# A nanobody against the strands and helices of an Acinetobacter hydrolase

The surface covered by this nanobody lay on an RBBP9/YdeN family alpha/beta hydrolase from Acinetobacter. It took in short stretches of two strands, the loops leading into them and parts of the neighboring helices, including one near the C-terminus.

Target sequence: MDKHTFFVAHSLGCITLLDYLAQSKFQQIGGVVCVSGFSERLKALPQLDGYILATKKDFSFKNKILHGQMFISDHDQYVPKELSLTLAQELNFAYTVIPNAGHFLASDGYIEFPQLLDWLRNATEAHD

Starting nanobody: QVQLVESGGGLVQPGRSLRLSCAASGYSIRLELMAWYRQAPGKQRELVASINNDGSTDYADSVKGRFTISRDNGKNTVYLQMNSLKPEDTAVYYCNVRNINYWGQGTQVTVSS

Structure prediction before any mutation:
């Protein structure tokens, strides 16, 4: 993993990725994008409680991420916006709240995600 | 190398204004959450204001309504407009790139009659 490595994760996959990074050895990575990420229990999905509680949530690696971004829906039926904002704060990530994005599913209109593509283009160009 | 250079500090009387600048080089701030912190003598460093990459802002209660954070991505620079300065605003002010936790060397602001 190096400054040319980028990760994109959605929903529960965000804490999975962050837990993986916490256990990985690396000096720096180019970026991490979290889409509707969270690190706390979800009232709408209590069956996830065991998995969420089992992740270590050690974010001491965060300063090794050159570009961090959270994409947040203002109307997510599973992940309250406040939980994604809290995680973004803990990671020192920038964020964008997208109106009416649902949970960023295909059924929510996200077969394509141009804001994410634009972010990745700019982040890969920002090296050096 | 990443560099953050703060400027615009000084000695001013209460009620006056100062504008701080933080010029970044070696690193584009366009996508980043940028912040101003301050540290008064004998106190811990505290967040003053932050500005997200979409331009949205957040402020400490003690400065809300008096201070304005802004950014000019074309100049790779972040600003802090400080109005109605009070003696309690006396501190070293630091610019910060939040995601990589990188800091400038700071600029002294002293508010005294």
């Amino acid at each position: 993993m190096d400054k040319h490595t980028f990760f994109v994760a959605h929903s529960l996959g965000c804490i999975t990725l962050l837990d993986y990074l916490a256990q990985s050895k690396f000096q720096q990575i180019g970026g991490v994008v979290c889409v509707s990420g969270f690190s706390e229990r979800l009232k709408a999905l209590p069956q996830l409680d065991g998995y969420i509680l089992a992740t270590k949530k050690d974010f001491s690696f965060k300063n090794k991420i050159l570009h961090g971004q959270m994409f947040i829906s203002d109307h997510d039926q599973y992940v309250p916006k406040e939980l994604s904002l809290t995680l973004a704060q803990e990671l020192n990530f920038a964020y964008t709240v997208i109106p009416n994005a649902g949970h960023f599913l295909a059924s929510d209109g996200y077969i394509e995600f141009p804001q994410l593509l634009d972010w990745l283009r700019n982040a890969t160009e920002a090296h050096d | 190398q990443v560099q953050l250079v703060e400027s615009g500090g000084g000695l001013v009387q209460p009620g006056r204004s100062l504008r701080l600048s933080c010029a970044a080089s070696g690193y584009s701030i366009r996508l980043e959450l940028m912040a101003w912190y301050r540290q008064a003598p004998g106190k811990q460093r505290e967040l003053v204001a932050s500005i997200n990459n979409d331009g949205s802002t957040d402020y400490a209660d003690s400065v809300k309504g008096r201070f304005t954070i802004s950014r000019d991505n074309g100049k790779n620079t972040v600003y802090l407009q400080m109005n109605s300065l009070k003696p309690e605003d006396t501190a070293v002010y630091y610019c910060n790139v939040r995601n990589i936790n990188y800091w400038g060397q700071g600029t002294q602001v002293t508010v005294s009659s």

Nothing here was measured: all structures and effects on binding are computational predictions. Residues are numbered sequentially along each chain, without an antibody numbering scheme. In each trial, a script made one or two swaps in the baseline, the best design up to that point.

## CDR1 and the C-terminal helix

Trial 1, S28R in CDR1, was computed to be favorable and became the baseline. The starting nanobody could not be placed reliably on the target, and the new arginine had no consistent partner there, so the contacts did not explain the gain.

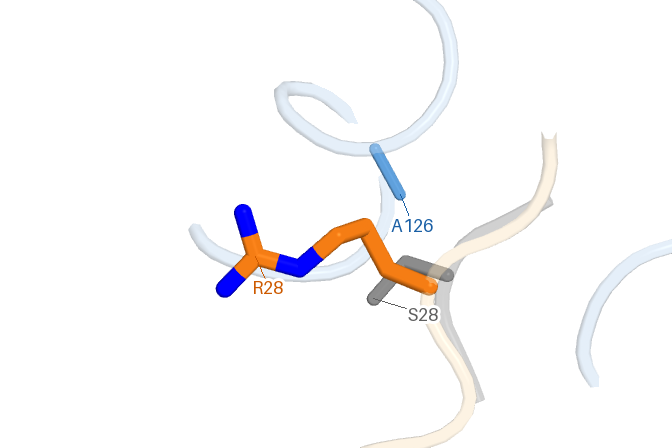
S28R near target A126, with the old side chain in gray, the new one in orange and the target in blue. These views use one predicted model apiece and draw its polar contacts as dashes; some don't hold up in repeat predictions, and the text doesn't count them.

Trial 2 paired R30K with L31I; the prediction was favorable, and both were kept. Binder R30 had hydrogen-bonded to target N122, whereas lysine rested against it. Isoleucine retained leucine's packing against target W119, N122 and A123 and added H67. Elsewhere, binder R98 lost a backbone hydrogen bond to target N92. This trial alone could not apportion the credit.

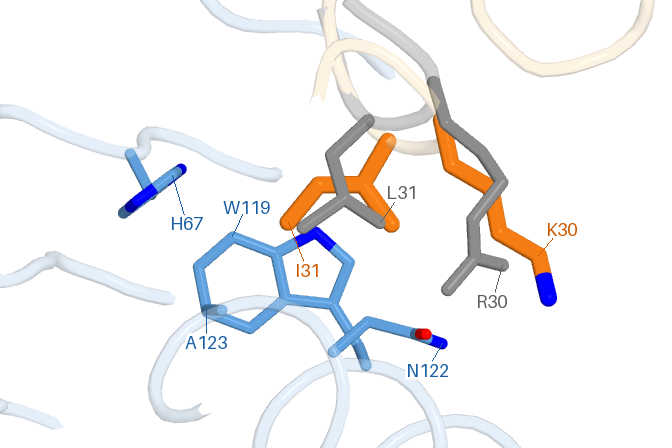
R30K and L31I with target H67, W119, N122 and A123.

In trial 3, I31L was computed to be neutral, so isoleucine stayed. Leucine gave up target H67 but still lay against W119, N122 and A123. Since undoing this swap made little difference, the preceding gain probably owed more to R30K.

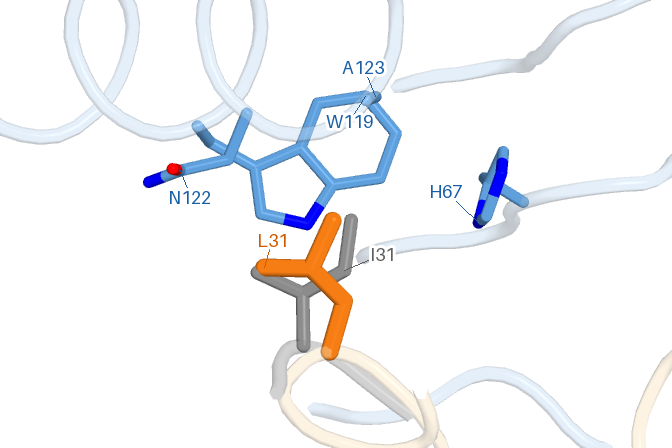
I31L beside target H67, W119, N122 and A123.

R28K, in trial 4, left the prediction essentially unchanged and was not adopted. By now binder R28 formed a salt bridge with target E125 and leaned on A126, while lysine only grazed both. That particular salt bridge apparently contributed little, though both variants retained a positive charge.

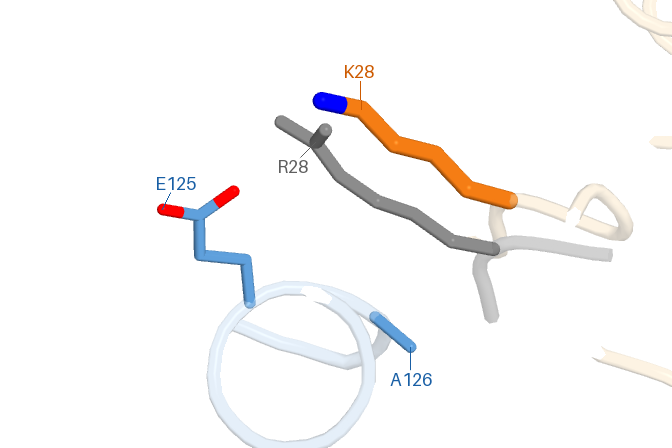
R28K with target E125 and A126.

## The CDRs along the strands and their loops

Trial 5 made R98Y in CDR3, which was computed to be strongly unfavorable and was discarded. Arginine had hydrogen-bonded to target N92; with tyrosine, the nanobody had no dependable placement. A bulky ring may have fitted poorly against this target loop.

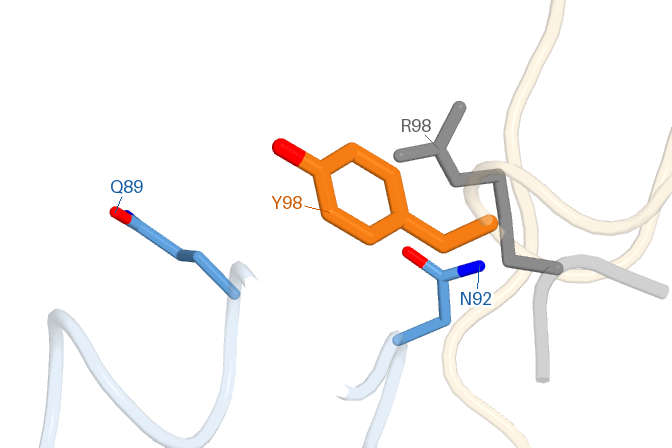
R98Y with target Q89 and N92.

For trial 6, I31K with I100F, the computed effect was very unfavorable, and the baseline stood. Binder I31 had nestled against target H67, W119, N122 and A123, and binder I100 against target L66. No reliable complex emerged afterward. A charge in the partly nonpolar patch or an oversized ring beside the target's leucine could each have been responsible.

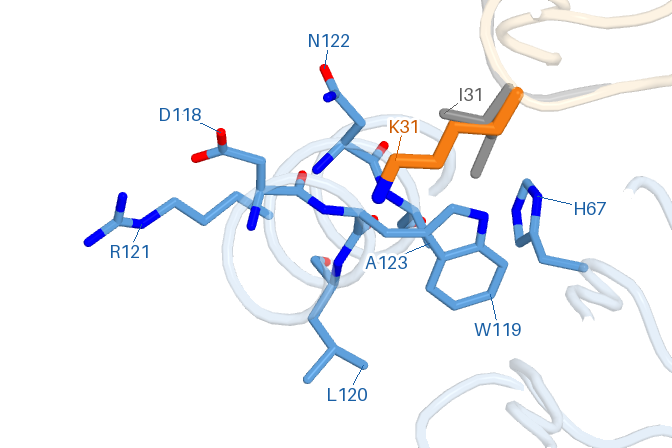
I31K laid onto the earlier design's pose, among target residues including H67, W119, N122 and A123.

Trial 7 combined I31W with N52W in CDR2 and was computed to be highly unfavorable, so neither was retained. Binder N52 had both packed against target Y95 and hydrogen-bonded to its backbone, while binder I31 occupied the patch by target W119. The variant's position was uncertain, perhaps because one or both sites lacked room for an indole.

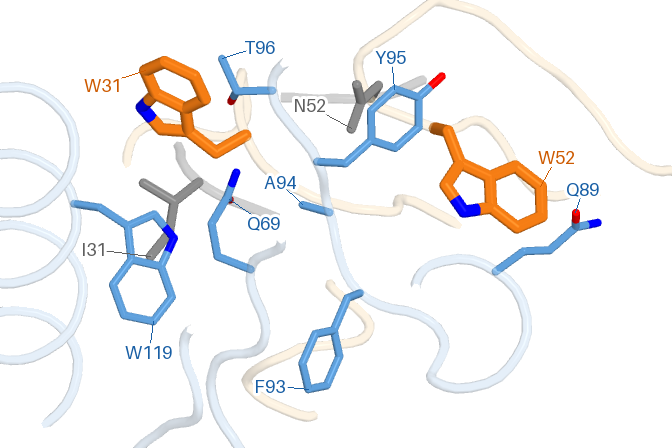
I31W and N52W with target residues including Q69, A94, Y95 and W119.

N52I and N99Y, together in trial 8, gave a sharply unfavorable prediction and were dropped. The binder's asparagines had hydrogen-bonded to the target backbone at Y95 and L66, respectively, and the variant could not be positioned with confidence. Isoleucine has no side-chain hydrogen-bonding group, and tyrosine carries its own much farther out, so either could have disrupted the fit.

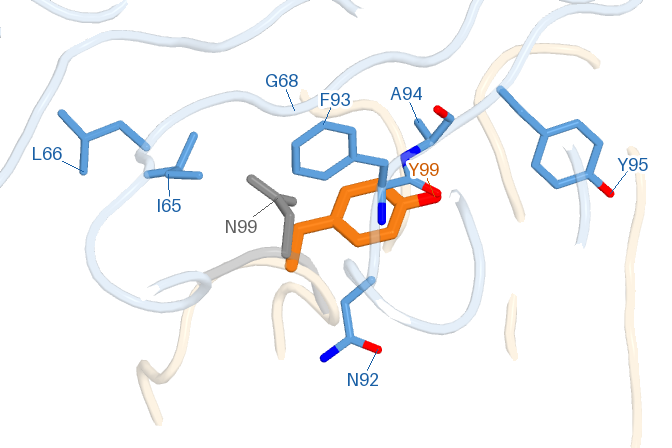
N99Y laid onto the earlier design's pose, near target I65, L66, G68, N92 and F93.

Trial 9 brought R98P and N99Q, a pair computed to be strongly favorable, and both entered the baseline. Where arginine had hydrogen-bonded to target N92, proline packed against it, with a backbone hydrogen bond as well. Binder N99 had bonded to the backbone of target L66; glutamine instead reached the backbone of K62, G68 and L91 and lay against F93. Binder E32 also gained packing against target H67.

Glutamine's extra methylene plausibly let its amide bridge separate target segments, while proline may have stiffened CDR3 in a suitable shape. Neither swap was tested alone, so the gain belonged to the pair.

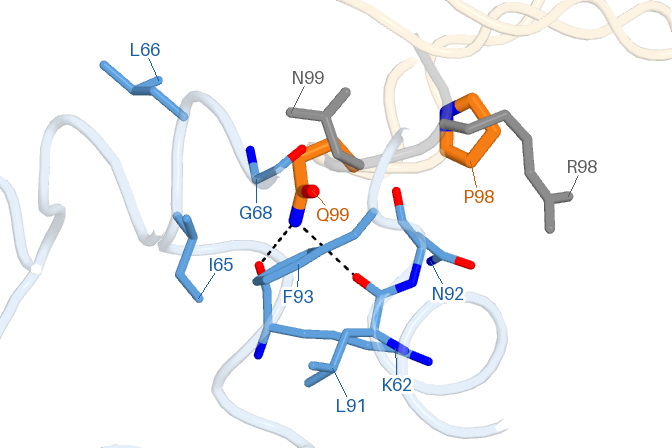
R98P and N99Q with target K62, L66, G68, L91, N92 and F93.

## CDR1 around target H67

Trial 10 repeated I31L, and this time the computed effect was favorable, so leucine was carried forward. Both side chains touched target H67, W119, N122 and A123, and binder K30 lost its packing against target N122, leaving no obvious source for the gain. Unlike in trial 3, however, leucine reached the histidine, hinting that the altered CDR3 had changed how CDR1 sat.

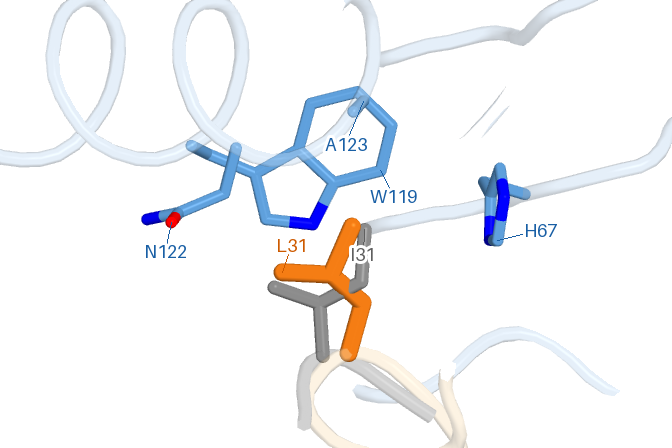
I31L against target H67, W119, N122 and A123.

E32N was computed to be favorable in trial 11 and joined the baseline. Glutamate had hydrogen-bonded to target H67; asparagine preserved that bond and added one to the backbone of L66. An amide can donate as well as accept hydrogen bonds, which may have suited this exposed main chain better than a carboxylate. The gain came even though binder P98, Q99 and N101 lost contacts with target N63.

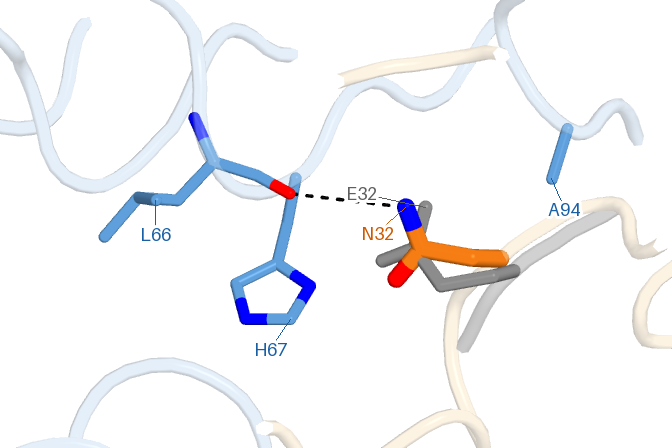
E32N with target L66, H67 and A94.

## CDR2 and the strand at target Y95

Trial 12, N52D, came out strongly unfavorable in the computation, and asparagine remained. It had packed against target Y95 and bonded to its backbone, whereas the aspartate variant had no trustworthy placement. The two residues are nearly the same size, which pointed to the added charge or the missing hydrogen-bond donor.

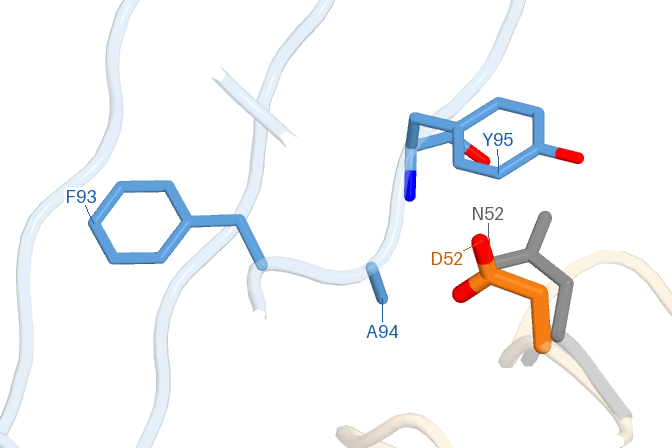
N52D laid onto the earlier design's pose, beside target F93, A94 and Y95.

In trial 13, N52S was computed to be markedly unfavorable and was set aside. Serine maintained the hydrogen bond to the backbone of target Y95 but lost the packing. Taken with aspartate, this suggested that the site needed both a neutral hydrogen-bonding group and enough side chain to lie against the tyrosine.

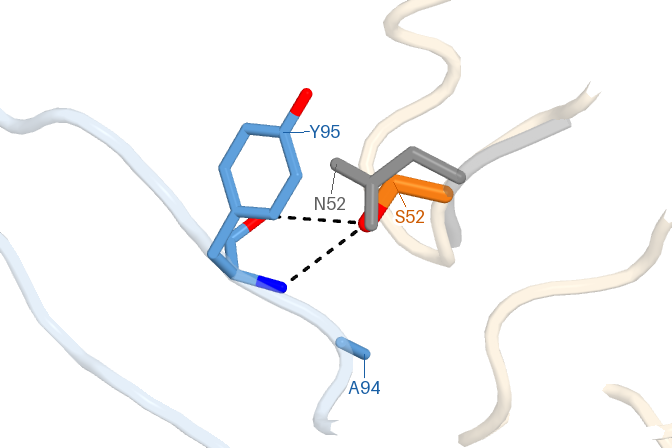
N52S with target A94 and Y95.

Trial 14 coupled D54V with P98T, and a very unfavorable prediction left the baseline intact. Binder position 54 stayed peripheral, brushing target Y95 before and Y95 and T96 after. Threonine still packed against target N92 but lacked the backbone hydrogen bond seen with proline. Binder N52 also lost its hold on target Y95, and binder Q99 its bond to target G68, so the disturbance seemed to spread beyond the swapped sites.

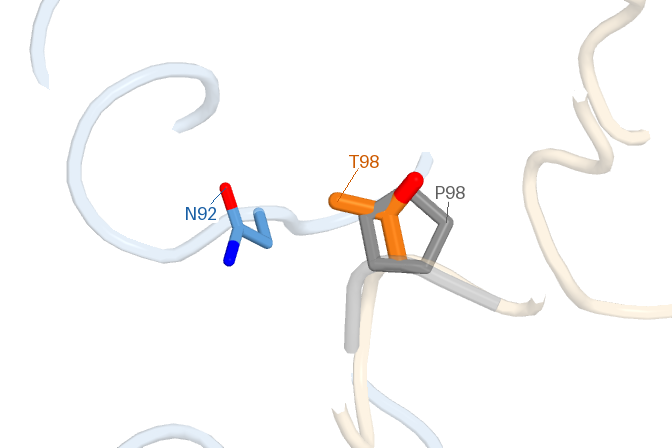
P98T beside target N92.

The swaps of trial 15, N52K and N53T, were computed to be heavily unfavorable and were not kept. Lysine merely skimmed target Y95, where asparagine had bonded and packed. Binder N53 had hydrogen-bonded to target Q69 and rested on A94, but threonine made only glancing contact with A94. Binder N32 and P98 lost hydrogen bonds too, and new contacts from binder R28, K30 and Q99 evidently did not compensate.

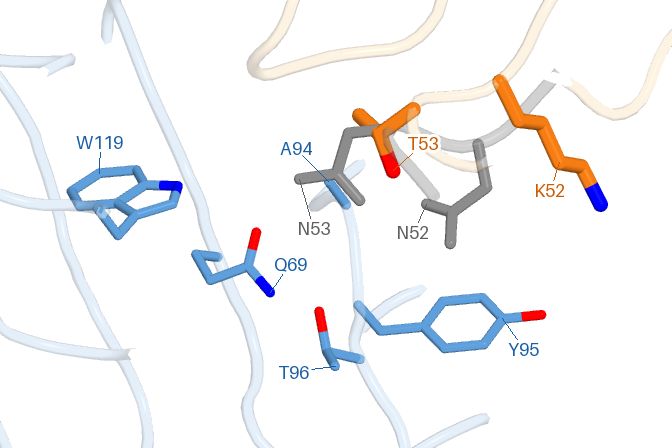
N52K and N53T with target Q69, A94, Y95, T96 and W119.

## CDR1 and CDR3 around target L66

Trial 16 introduced N32Y and Q99N, with a strongly unfavorable computed result, and the baseline held. Tyrosine preserved the hydrogen bonds to target L66 and H67 and packed against both, but binder Y27 lost its contacts with those same residues, as though displaced. The shorter amide at binder position 99 bonded to the backbone of target I65 and G68, and its main chain to that of N92, giving up K62, L91 and F93. Either rearrangement could have been costly.

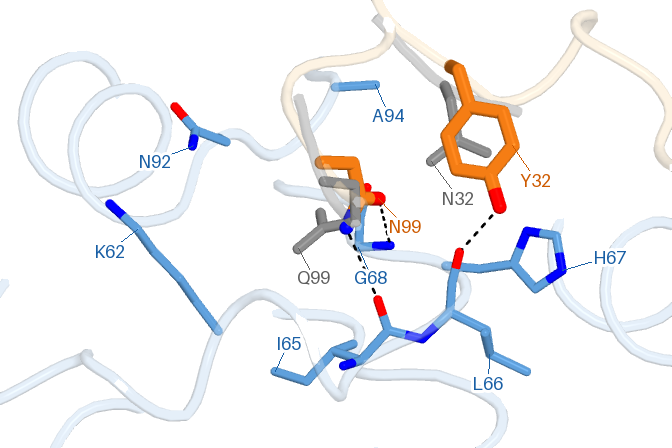
N32Y and Q99N with target K62, I65, L66, H67, G68 and N92.

N32P with I100P, in trial 17, was computed to be highly unfavorable and went no further. Binder N32 had bonded to target L66 and H67, and binder I100 had leaned on that same leucine; the variant found no convincing position. Proline restricts the backbone and has no polar side-chain group, so lost contacts or distorted loops were both plausible causes.

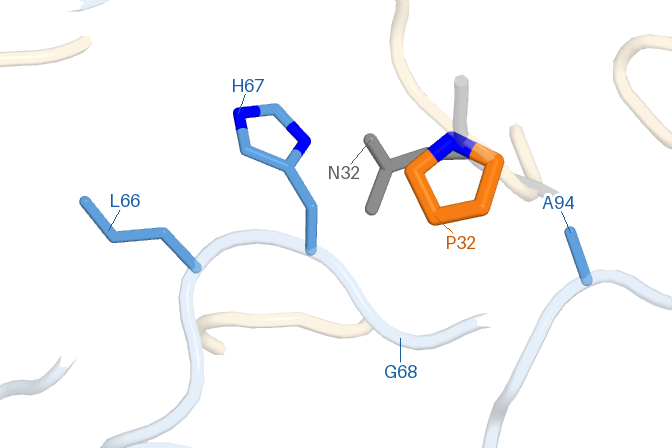
N32P laid onto the earlier design's pose, near target L66, H67, G68 and A94.

In trial 18, the prediction for L33Y was unfavorable, and leucine stayed. It had only grazed target A94, and tyrosine made similarly faint contact with N92, F93 and A94. Meanwhile, binder N32 lost its bond to the backbone of target L66, suggesting that the ring unsettled its neighbor without gaining useful packing.

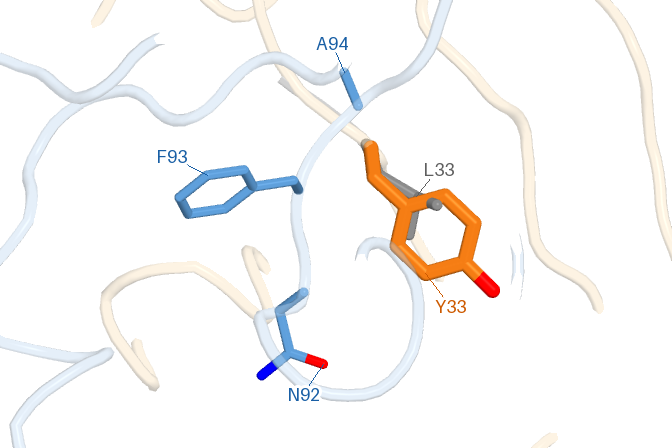
L33Y with target N92, F93 and A94.

## The interface as a whole

The best design was the baseline from trial 11, computed to be far more favorable than the start. It carried S28R, R30K, E32N, R98P and N99Q, with position 31 back at leucine, and its modelled interface was confident.

Final nanobody: QVQLVESGGGLVQPGRSLRLSCAASGYRIKLNLMAWYRQAPGKQRELVASINNDGSTDYADSVKGRFTISRDNGKNTVYLQMNSLKPEDTAVYYCNVPQINYWGQGTQVTVSS

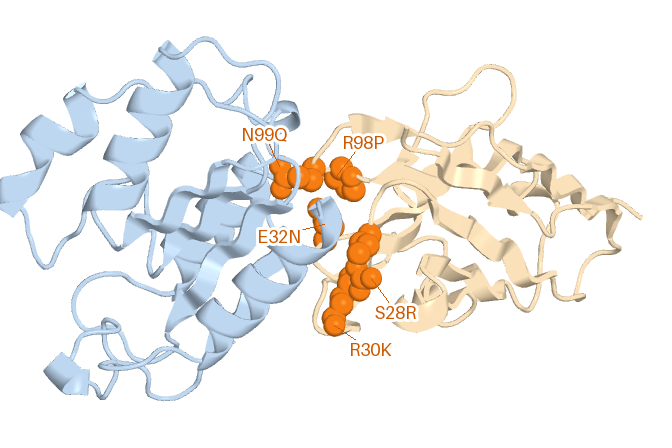
The whole final complex, with the target pale blue, the binder pale orange and side chains that differ from the start as orange spheres.

The predictions favored neutral amides that reached the target's backbone: binder N32 at target L66, binder N52 at target Y95, and binder Q99 at target K62, G68 and L91. Binder N53 added a hydrogen bond to target Q69.

Around these, they favored nonpolar side chains of modest size, with binder L31 against the patch at target W119, binder P98 against target N92 and binder I100 against target L66. Binder Y27, never swapped, covered target L66 and H67. The binder's basic R28 and K30 met the C-terminal helix, with lysine serving about as well as arginine at position 28.

The predictions argued against aspartate or serine at binder position 52 and tyrosine at 33 or 98. With less certainty, because those swaps came in pairs, they also disfavored charge or great bulk at 31, proline at 32 or 100, and a shorter amide at 99.